Researcher: The target is a DUF1934 domain-containing protein from Eubacteriales: MRGPNMTKDVLITISGIQTIDGEVNDPIETVTPGEYYFRNGKHYILYDEVQEGVPGVTKCMIKIGEDAVDLSKKGNAGVHMSFQKDKKTRTSYQTPYGSMMLGFDSRTIRLMETEDMLHLKLEYDMEVEEEHLAECTLIMKVRSKGTKGIEGNDR

The starting design is a 92-residue minibinder: GSSAFLFSAEMFEILNYVLEEFAKVPVEVLMAMSEEELEKQVKELIMEYFRKTKGPDVEPDQLTIEEKQDYQLVHKIALIIIRKYKERVRRQ

Here is the predicted structure of the unmutated complex.
Amino acid sequence: MRGPNMTKDVLITISGIQTIDGEVNDPIETVTPGEYYFRNGKHYILYDEVQEGVPGVTKCMIKIGEDAVDLSKKGNAGVHMSFQKDKKTRTSYQTPYGSMMLGFDSRTIRLMETEDMLHLKLEYDMEVEEEHLAECTLIMKVRSKGTKGIEGNDR
Amino acid sequence: GSSAFLFSAEMFEILNYVLEEFAKVPVEVLMAMSEEELEKQVKELIMEYFRKTKGPDVEPDQLTIEEKQDYQLVHKIALIIIRKYKERVRRQ
């Protein structure tokens, strides 16, 4: 089954496990509604992040291609994380001490598609200024909120 | 909800707070700080941020799982950045 069968309105479950300094942290799970689009062979997943005590909304977009995933966050703080299979990617972030270099070394980028769901698995290492920061495993499930079989009028 | 990706918006806000406070320290004082002093000061600044945003009586054991991870990441990232800066100053 392919992603084009997905509905625009989706439920997104993102689970992350980080290992920092050899210790496996507790999993962090986020469940949120969002929007799904498929265009030019790529999957686009859009959702909002809201943190208690932090004013405003962070607009997030995840773009999934054949061997690449990009995460963009726009709002109170901007973040761009790029993941490419078998390639270390880098991005920068400005600090009072100059640019901080972030690095992402992706070991696994695996997308599985069913009729009404996407399942993405990322396994990657992260670096700051070429020093190891964390080993990360992320699983994202994107599930349709509608039924494909009624798309004649989509009502 | 909190981000399951490593770099949440809140993590960056804490990091910026810590680094901006450190940037107020004269270079001569920064260069004289031991590793233990740097680690202690970074921890204190992270907790200062949480007490300003979550309440003056907040203690480290009262942080949520997500906030504890943000703390851990900021602590590690801030020290990497400050150590690299000190190395650059020494080479000048």

How does it sit?

Modeller: The binder's N-terminal loop lies against the target's strands, with Phe5 and Phe7 among hydrophobic side chains. Its first helix meets target Tyr93 and the Thr95 to Tyr97 loop, while its fourth runs from target Ile20 and Asp21 across to Val128 and Leu133. All structures and outcomes here are computed, not measured.

Researcher: Each trial mutates the best binder so far, the parent. Do Phe7Trp and Ile77Trp reduce affinity?

Modeller: No, predicted affinity stays about the same. In the loop, Trp7 gains target Met81 but loses Phe104, Met126 and Leu133. On the fourth helix, Trp77 adds target Leu102. The larger rings seem merely to redistribute packing, and the parent stays.

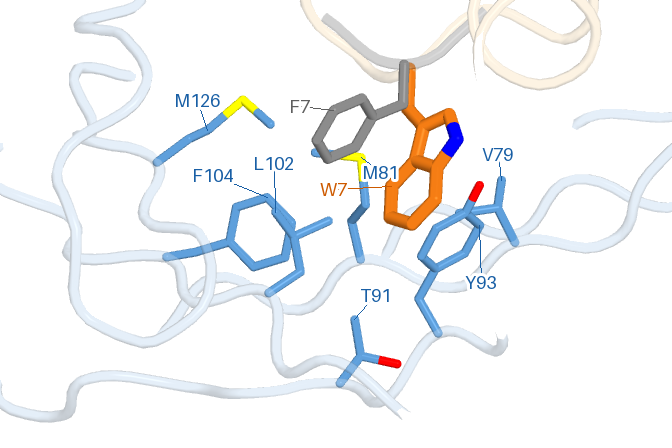
Phe7Trp near target Met81, Leu102 and Phe104, with the old side chain gray, the new one orange and target residues blue. Dashes in these pictures mark polar contacts in a single prediction; the text goes by what most predictions agree on, which may be fewer bonds.

Researcher: Do Glu13Met and Leu19Gln improve binding?

Modeller: No, modelled binding is on a par, so neither is kept. Both sit on the first helix. Met13 rests against target Val54, which glutamate only grazed, while Gln19 keeps target Thr95 and Pro96 but loses Tyr97. The gain and loss may cancel.

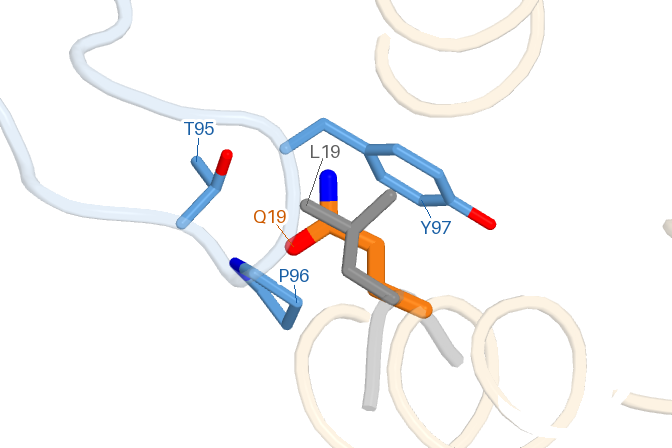
Leu19Gln beside target Thr95, Pro96 and Tyr97.

Researcher: Is Leu19Tyr with Leu73Ala a favourable change?

Modeller: It is predicted to be neutral, and the parent stands. Tyr19 covers the same target loop as leucine. On the fourth helix, Ala73 is too short to keep leucine's packing against target Ile20 and Leu133, apparently at little net cost.

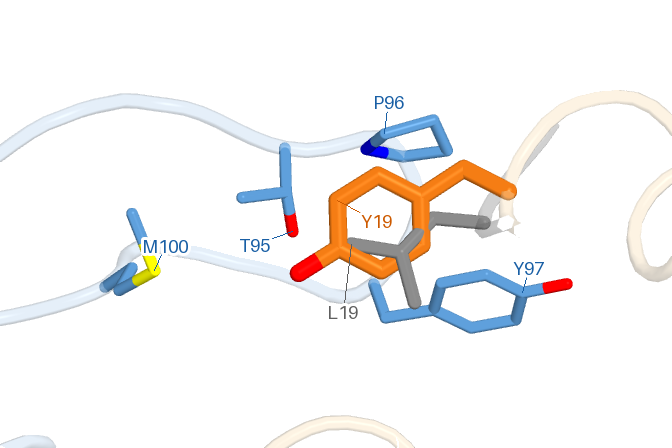
Leu19Tyr with target Thr95, Pro96, Tyr97 and Met100.

Researcher: Rate Phe7Lys with Leu73Met as positive, negative or null for affinity.

Modeller: Most likely null, by prediction, so both are dropped. Met73 preserves leucine's contacts. Lys7 abandons phenylalanine's hydrophobic partners and only brushes target Lys73, whose hydrogen bond passes to the backbone of binder Leu6. The contacts don't explain why losing that packing costs so little.

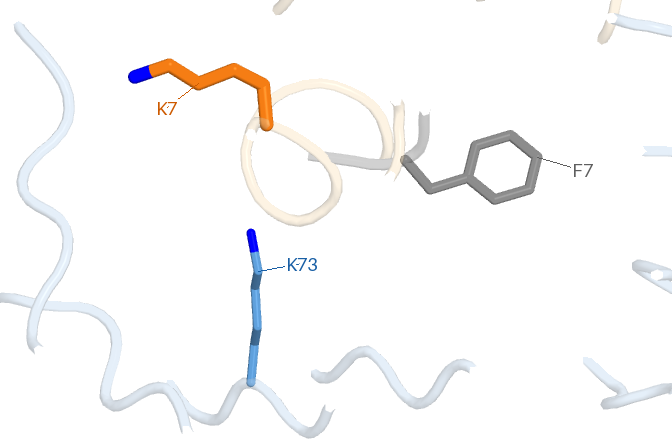
Phe7Lys near target Lys73, with the old binder laid onto the new pose.

Researcher: What do Gly1Asn and Phe7Leu do to affinity?

Modeller: They raise predicted affinity, and this becomes the parent. Asn1 keeps the backbone pairing with target Val50, adds a hydrogen bond to that backbone and touches Thr30. Leu7 retains target Phe104 and Met126 and gains Met81, giving up Leu102, Leu133 and the bond to Lys73. The extra anchoring or leucine's fit could be responsible.

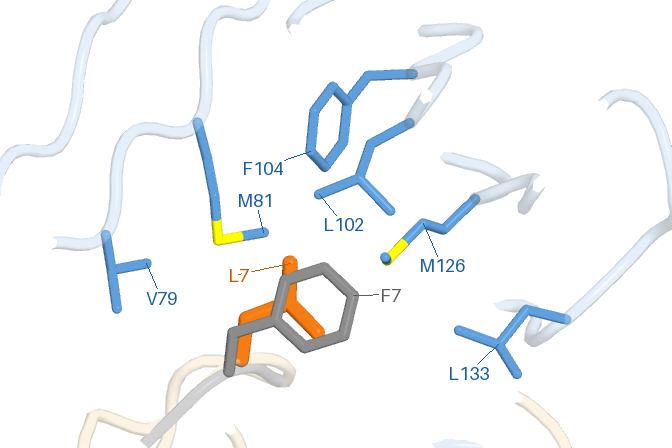
Phe7Leu among target Met81, Leu102, Phe104 and Met126.

Researcher: Would one expect Ser3Gln with Phe12Ser to bind less well than the parent?

Modeller: Yes, weaker binding is expected, and the pair is discarded. In this parent, Ser3 hydrogen-bonds to target Glu49 and Lys73, whereas Gln3 only leans on Glu49. On the first helix, Ser12 trades phenylalanine's packing against target Val79 and Tyr93 for a hydrogen bond to Tyr93. Either loss could matter.

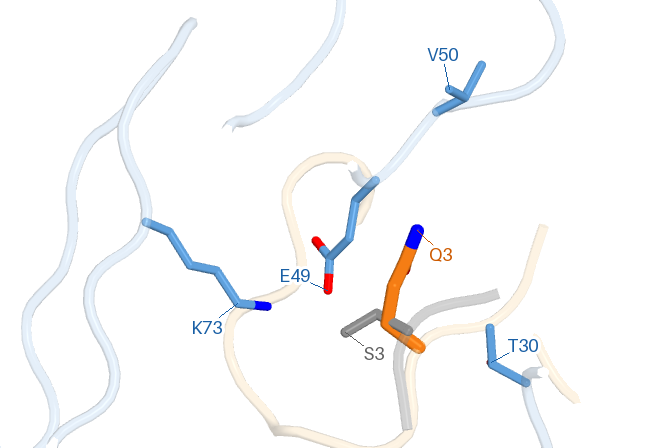
Ser3Gln near target Glu49 and Lys73.

Researcher: Do Ser3Phe and Leu7Val reduce affinity?

Modeller: Yes, they reduce predicted affinity, so the parent stays. Phe3 lies against target Glu49 and Lys73 but has no hydroxyl to bond with them. Val7 keeps leucine's partners and adds target Leu102. That suggests position 3 is the problem, though the mutations are not separated.

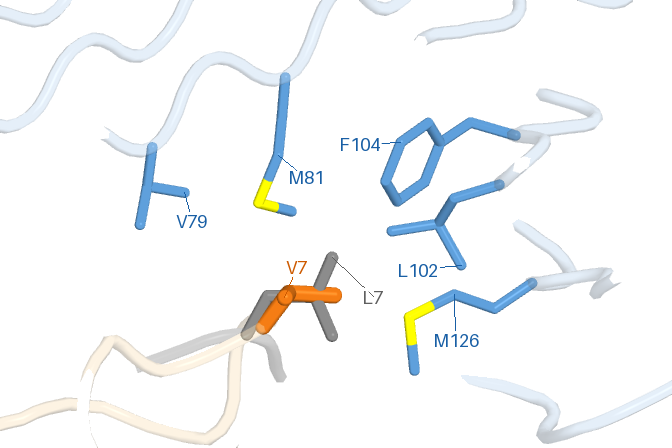
Leu7Val among target Met81, Leu102, Phe104 and Met126.

Researcher: Is binding improved by Phe12Leu and Tyr85His?

Modeller: No, computed binding is level, and neither carries forward. Leu12 keeps target Val79 and Tyr93 and adds Ala77, while His85, on the fourth helix, still meets target Tyr97. Position 12 apparently needs no aromatic ring.

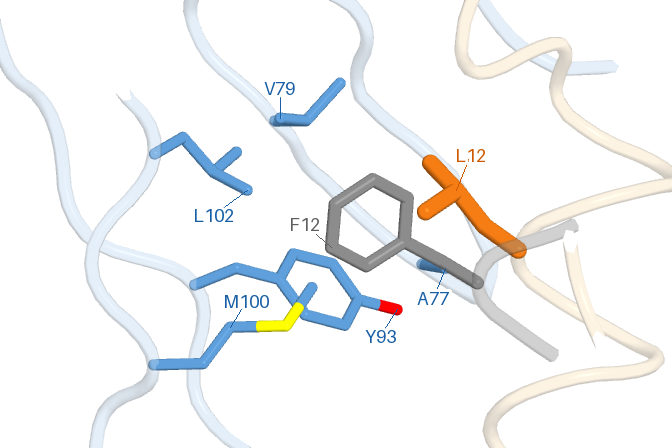
Phe12Leu beside target Ala77, Val79 and Tyr93.

Researcher: Are Phe5Trp and Leu6Pro favourable?

Modeller: Yes, they are predicted to be favourable, and this is the new parent. Trp5 keeps target Ile62, Leu71, Phe83 and Leu138, loses Ile14, reaches Lys73, Met81 and Leu122, and hydrogen-bonds to Tyr47. An indole plausibly suits this pocket by offering both bulk and a hydrogen-bond donor. Pro6 retains target Gln18 and Met126, loses Ala134 and Cys136, and may stiffen the loop. The credit belongs to the pair.

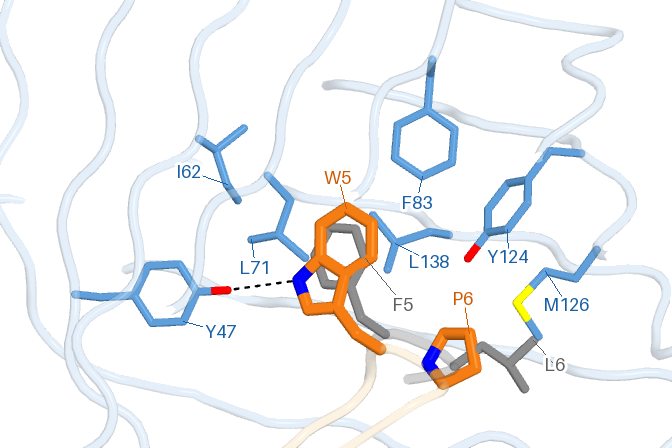
Phe5Trp and Leu6Pro with target Tyr47, Ile62, Leu71, Phe83, Met126 and Leu138.

Researcher: How would you rate Ala23Gln with Ile81Leu?

Modeller: Probably null for predicted affinity, leaving the parent in place. On the first helix, Gln23 swaps alanine's backbone bond to target Tyr97 for a bond to Pro96's backbone, and packs against both. On the fourth, Leu81 keeps target Met100 but loses Tyr97. It looks like an even exchange.

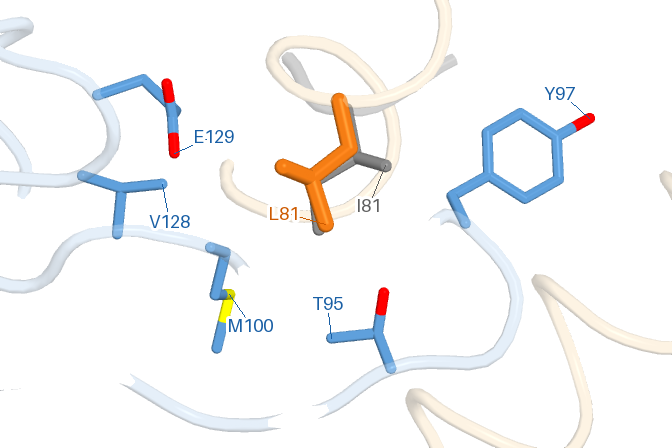
Ile81Leu near target Tyr97 and Met100.

Researcher: What happens to affinity with Asn16Gln and Ile82Met?

Modeller: Predicted affinity hardly moves, so neither is adopted. On the first helix, Gln16 gives up asparagine's hydrogen bond to target Tyr93 and touches Pro96. On the fourth, Met82 reaches target Tyr97, which isoleucine scarcely met. New packing may offset the lost bond.

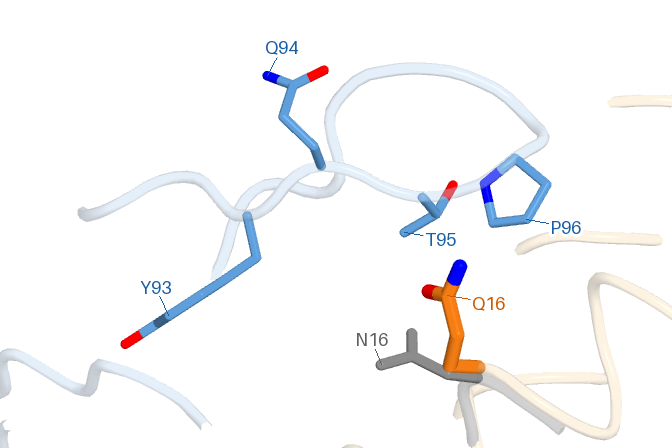
Asn16Gln near target Tyr93 and Pro96.

Researcher: Should Ala4Pro with Ala23Gln bind less well?

Modeller: No, comparable binding is expected, and the parent stays. Pro4 keeps alanine's contacts with target Ile14, Ser15 and Ile28 and adds Thr30, so a compact ring seems to fit against these strands. Gln23 again bonds to target Pro96's backbone in place of Tyr97.

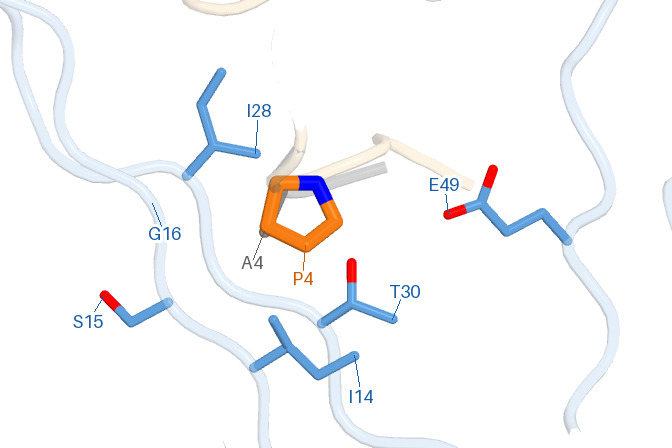
Ala4Pro beside target Ile14, Ser15, Ile28 and Thr30.

Researcher: Is affinity reduced by Ala9Pro and Glu67Gln?

Modeller: No, modelled affinity is much the same, and both are set aside. On the first helix, Pro9 loses alanine's backbone bond to target Gln51, consistent with proline lacking an amide hydrogen, but touches Val79. Position 67, on the fourth helix, makes no lasting target contact either way.

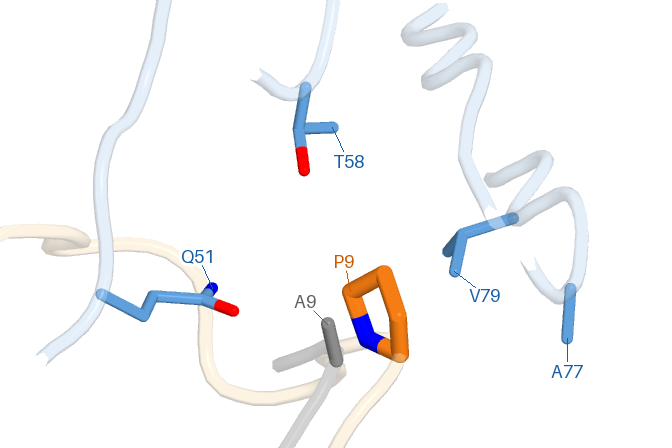
Ala9Pro near target Gln51 and Val79.

Researcher: Do Leu19Phe and Lys76Leu improve on the parent?

Modeller: No, predicted binding is similar, so the parent holds. Phe19 keeps leucine's partners. On the fourth helix, Leu76 still touches target Leu133 but loses lysine's bond to its backbone and the salt bridge to Asp21. Those polar contacts may contribute little.

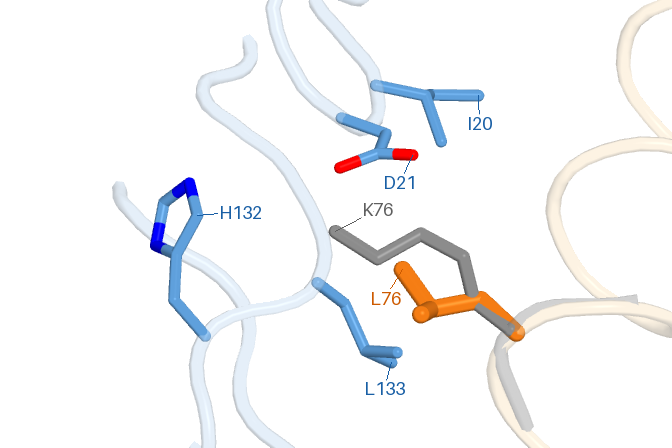
Lys76Leu near target Asp21 and Leu133.

Researcher: Is Ala4Leu with Leu19Ile favourable?

Modeller: No, it is predicted to be strongly unfavourable and is rejected. Leu4 keeps target Ile28 but loses Ile14 and Ser15, while Ile19 loses target Thr95. Binder Ser3 and Trp5 also lose their bonds to target Lys73 and Tyr47, respectively. Leucine may be too bulky at position 4, displacing the loop, although isoleucine could contribute.

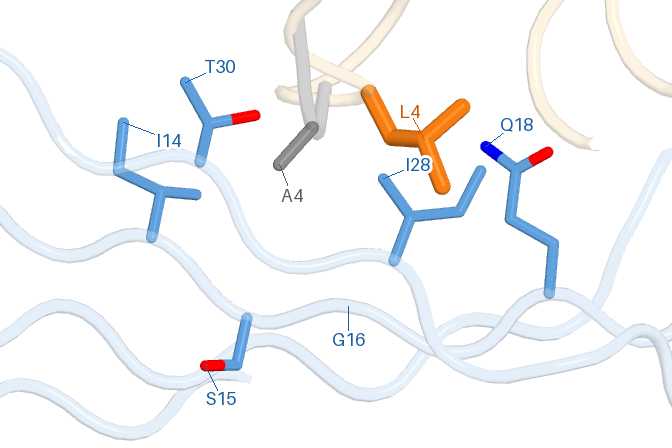
Ala4Leu beside target Ile14, Ser15 and Ile28.

Researcher: How do Ser3Ala and Leu7Lys rate?

Modeller: Strongly negative in the predictions, so neither is kept. Ala3 touches target Ile28 but loses serine's bonds to Glu49 and Lys73. Lys7 loses target Met126 and lies among Met81, Leu102 and Phe104. The earlier, tolerated Lys7 stayed clear of that hydrophobic patch, so burying the charge may be costly, as may removing the serine.

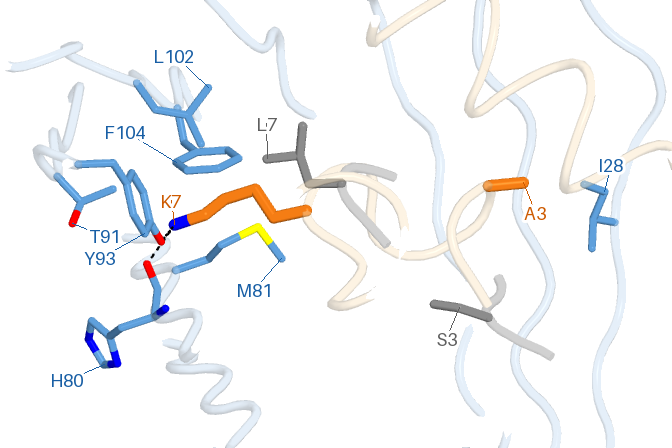
Leu7Lys and Ser3Ala with target Ile28, Met81, Leu102 and Phe104.

Researcher: What do Glu66Leu and Gln69Arg do to affinity?

Modeller: They leave predicted affinity about unchanged, and the parent stays. On the fourth helix, Leu66 meets target Ile28 as glutamate did. Arg69 loses glutamine's hydrogen bonds to target Gln18 and Asn25 but packs against Gln18 and Ile28, perhaps compensating.

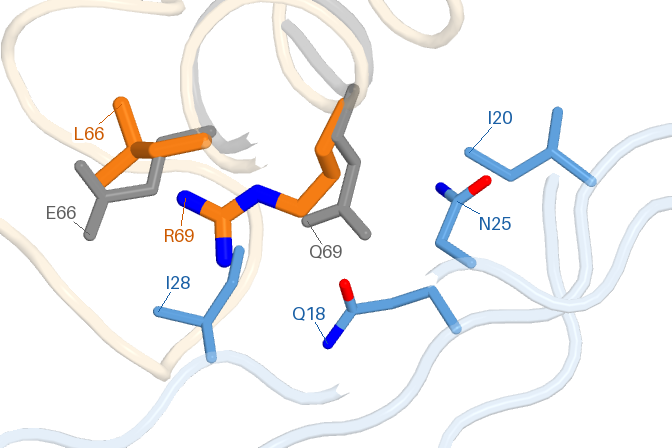
Gln69Arg and Glu66Leu near target Gln18, Asn25 and Ile28.

Researcher: Which design is best overall?

Modeller: The one carrying Gly1Asn, Phe5Trp, Leu6Pro and Phe7Leu, which has a confidently modelled interface and is predicted to bind far better than the start: NSSAWPLSAEMFEILNYVLEEFAKVPVEVLMAMSEEELEKQVKELIMEYFRKTKGPDVEPDQLTIEEKQDYQLVHKIALIIIRKYKERVRRQ

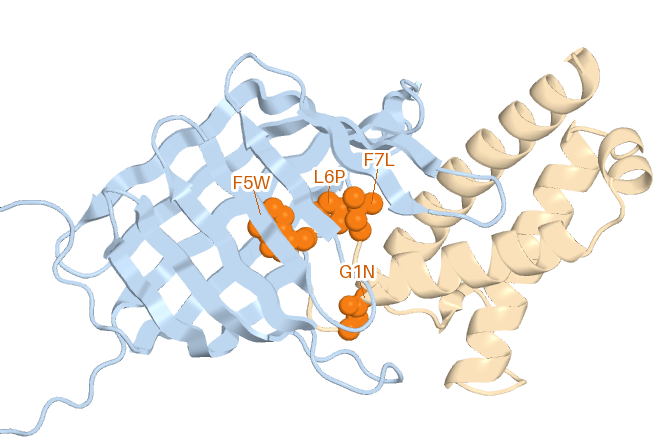
The whole final complex, with the target pale blue, the binder pale orange and side chains that differ from the start as orange spheres.

Researcher: What does this target want from a binder?

Modeller: The predictions favour a closely fitted N-terminal loop, where every retained mutation lies. They favour serine at binder position 3, bonding to target Glu49 and Lys73, and compact alanine or proline at 4. Tryptophan at 5, in the pocket beside target Tyr47, does well paired with proline at 6, as does leucine at 7 against target Met81, Phe104 and Met126.

The helices supply broad, more tolerant contact. The favoured design keeps hydrophobic side chains at binder positions 12 and 19, facing target Tyr93 and its adjoining loop, and at 77, 80 and 81, facing target Met100 and Val128.

Because mutations come in pairs, the cautions are inferences. The predictions discourage replacing Ser3, adding bulk at 4 or burying a charge at 7, and possibly using serine at 12 or isoleucine at 19.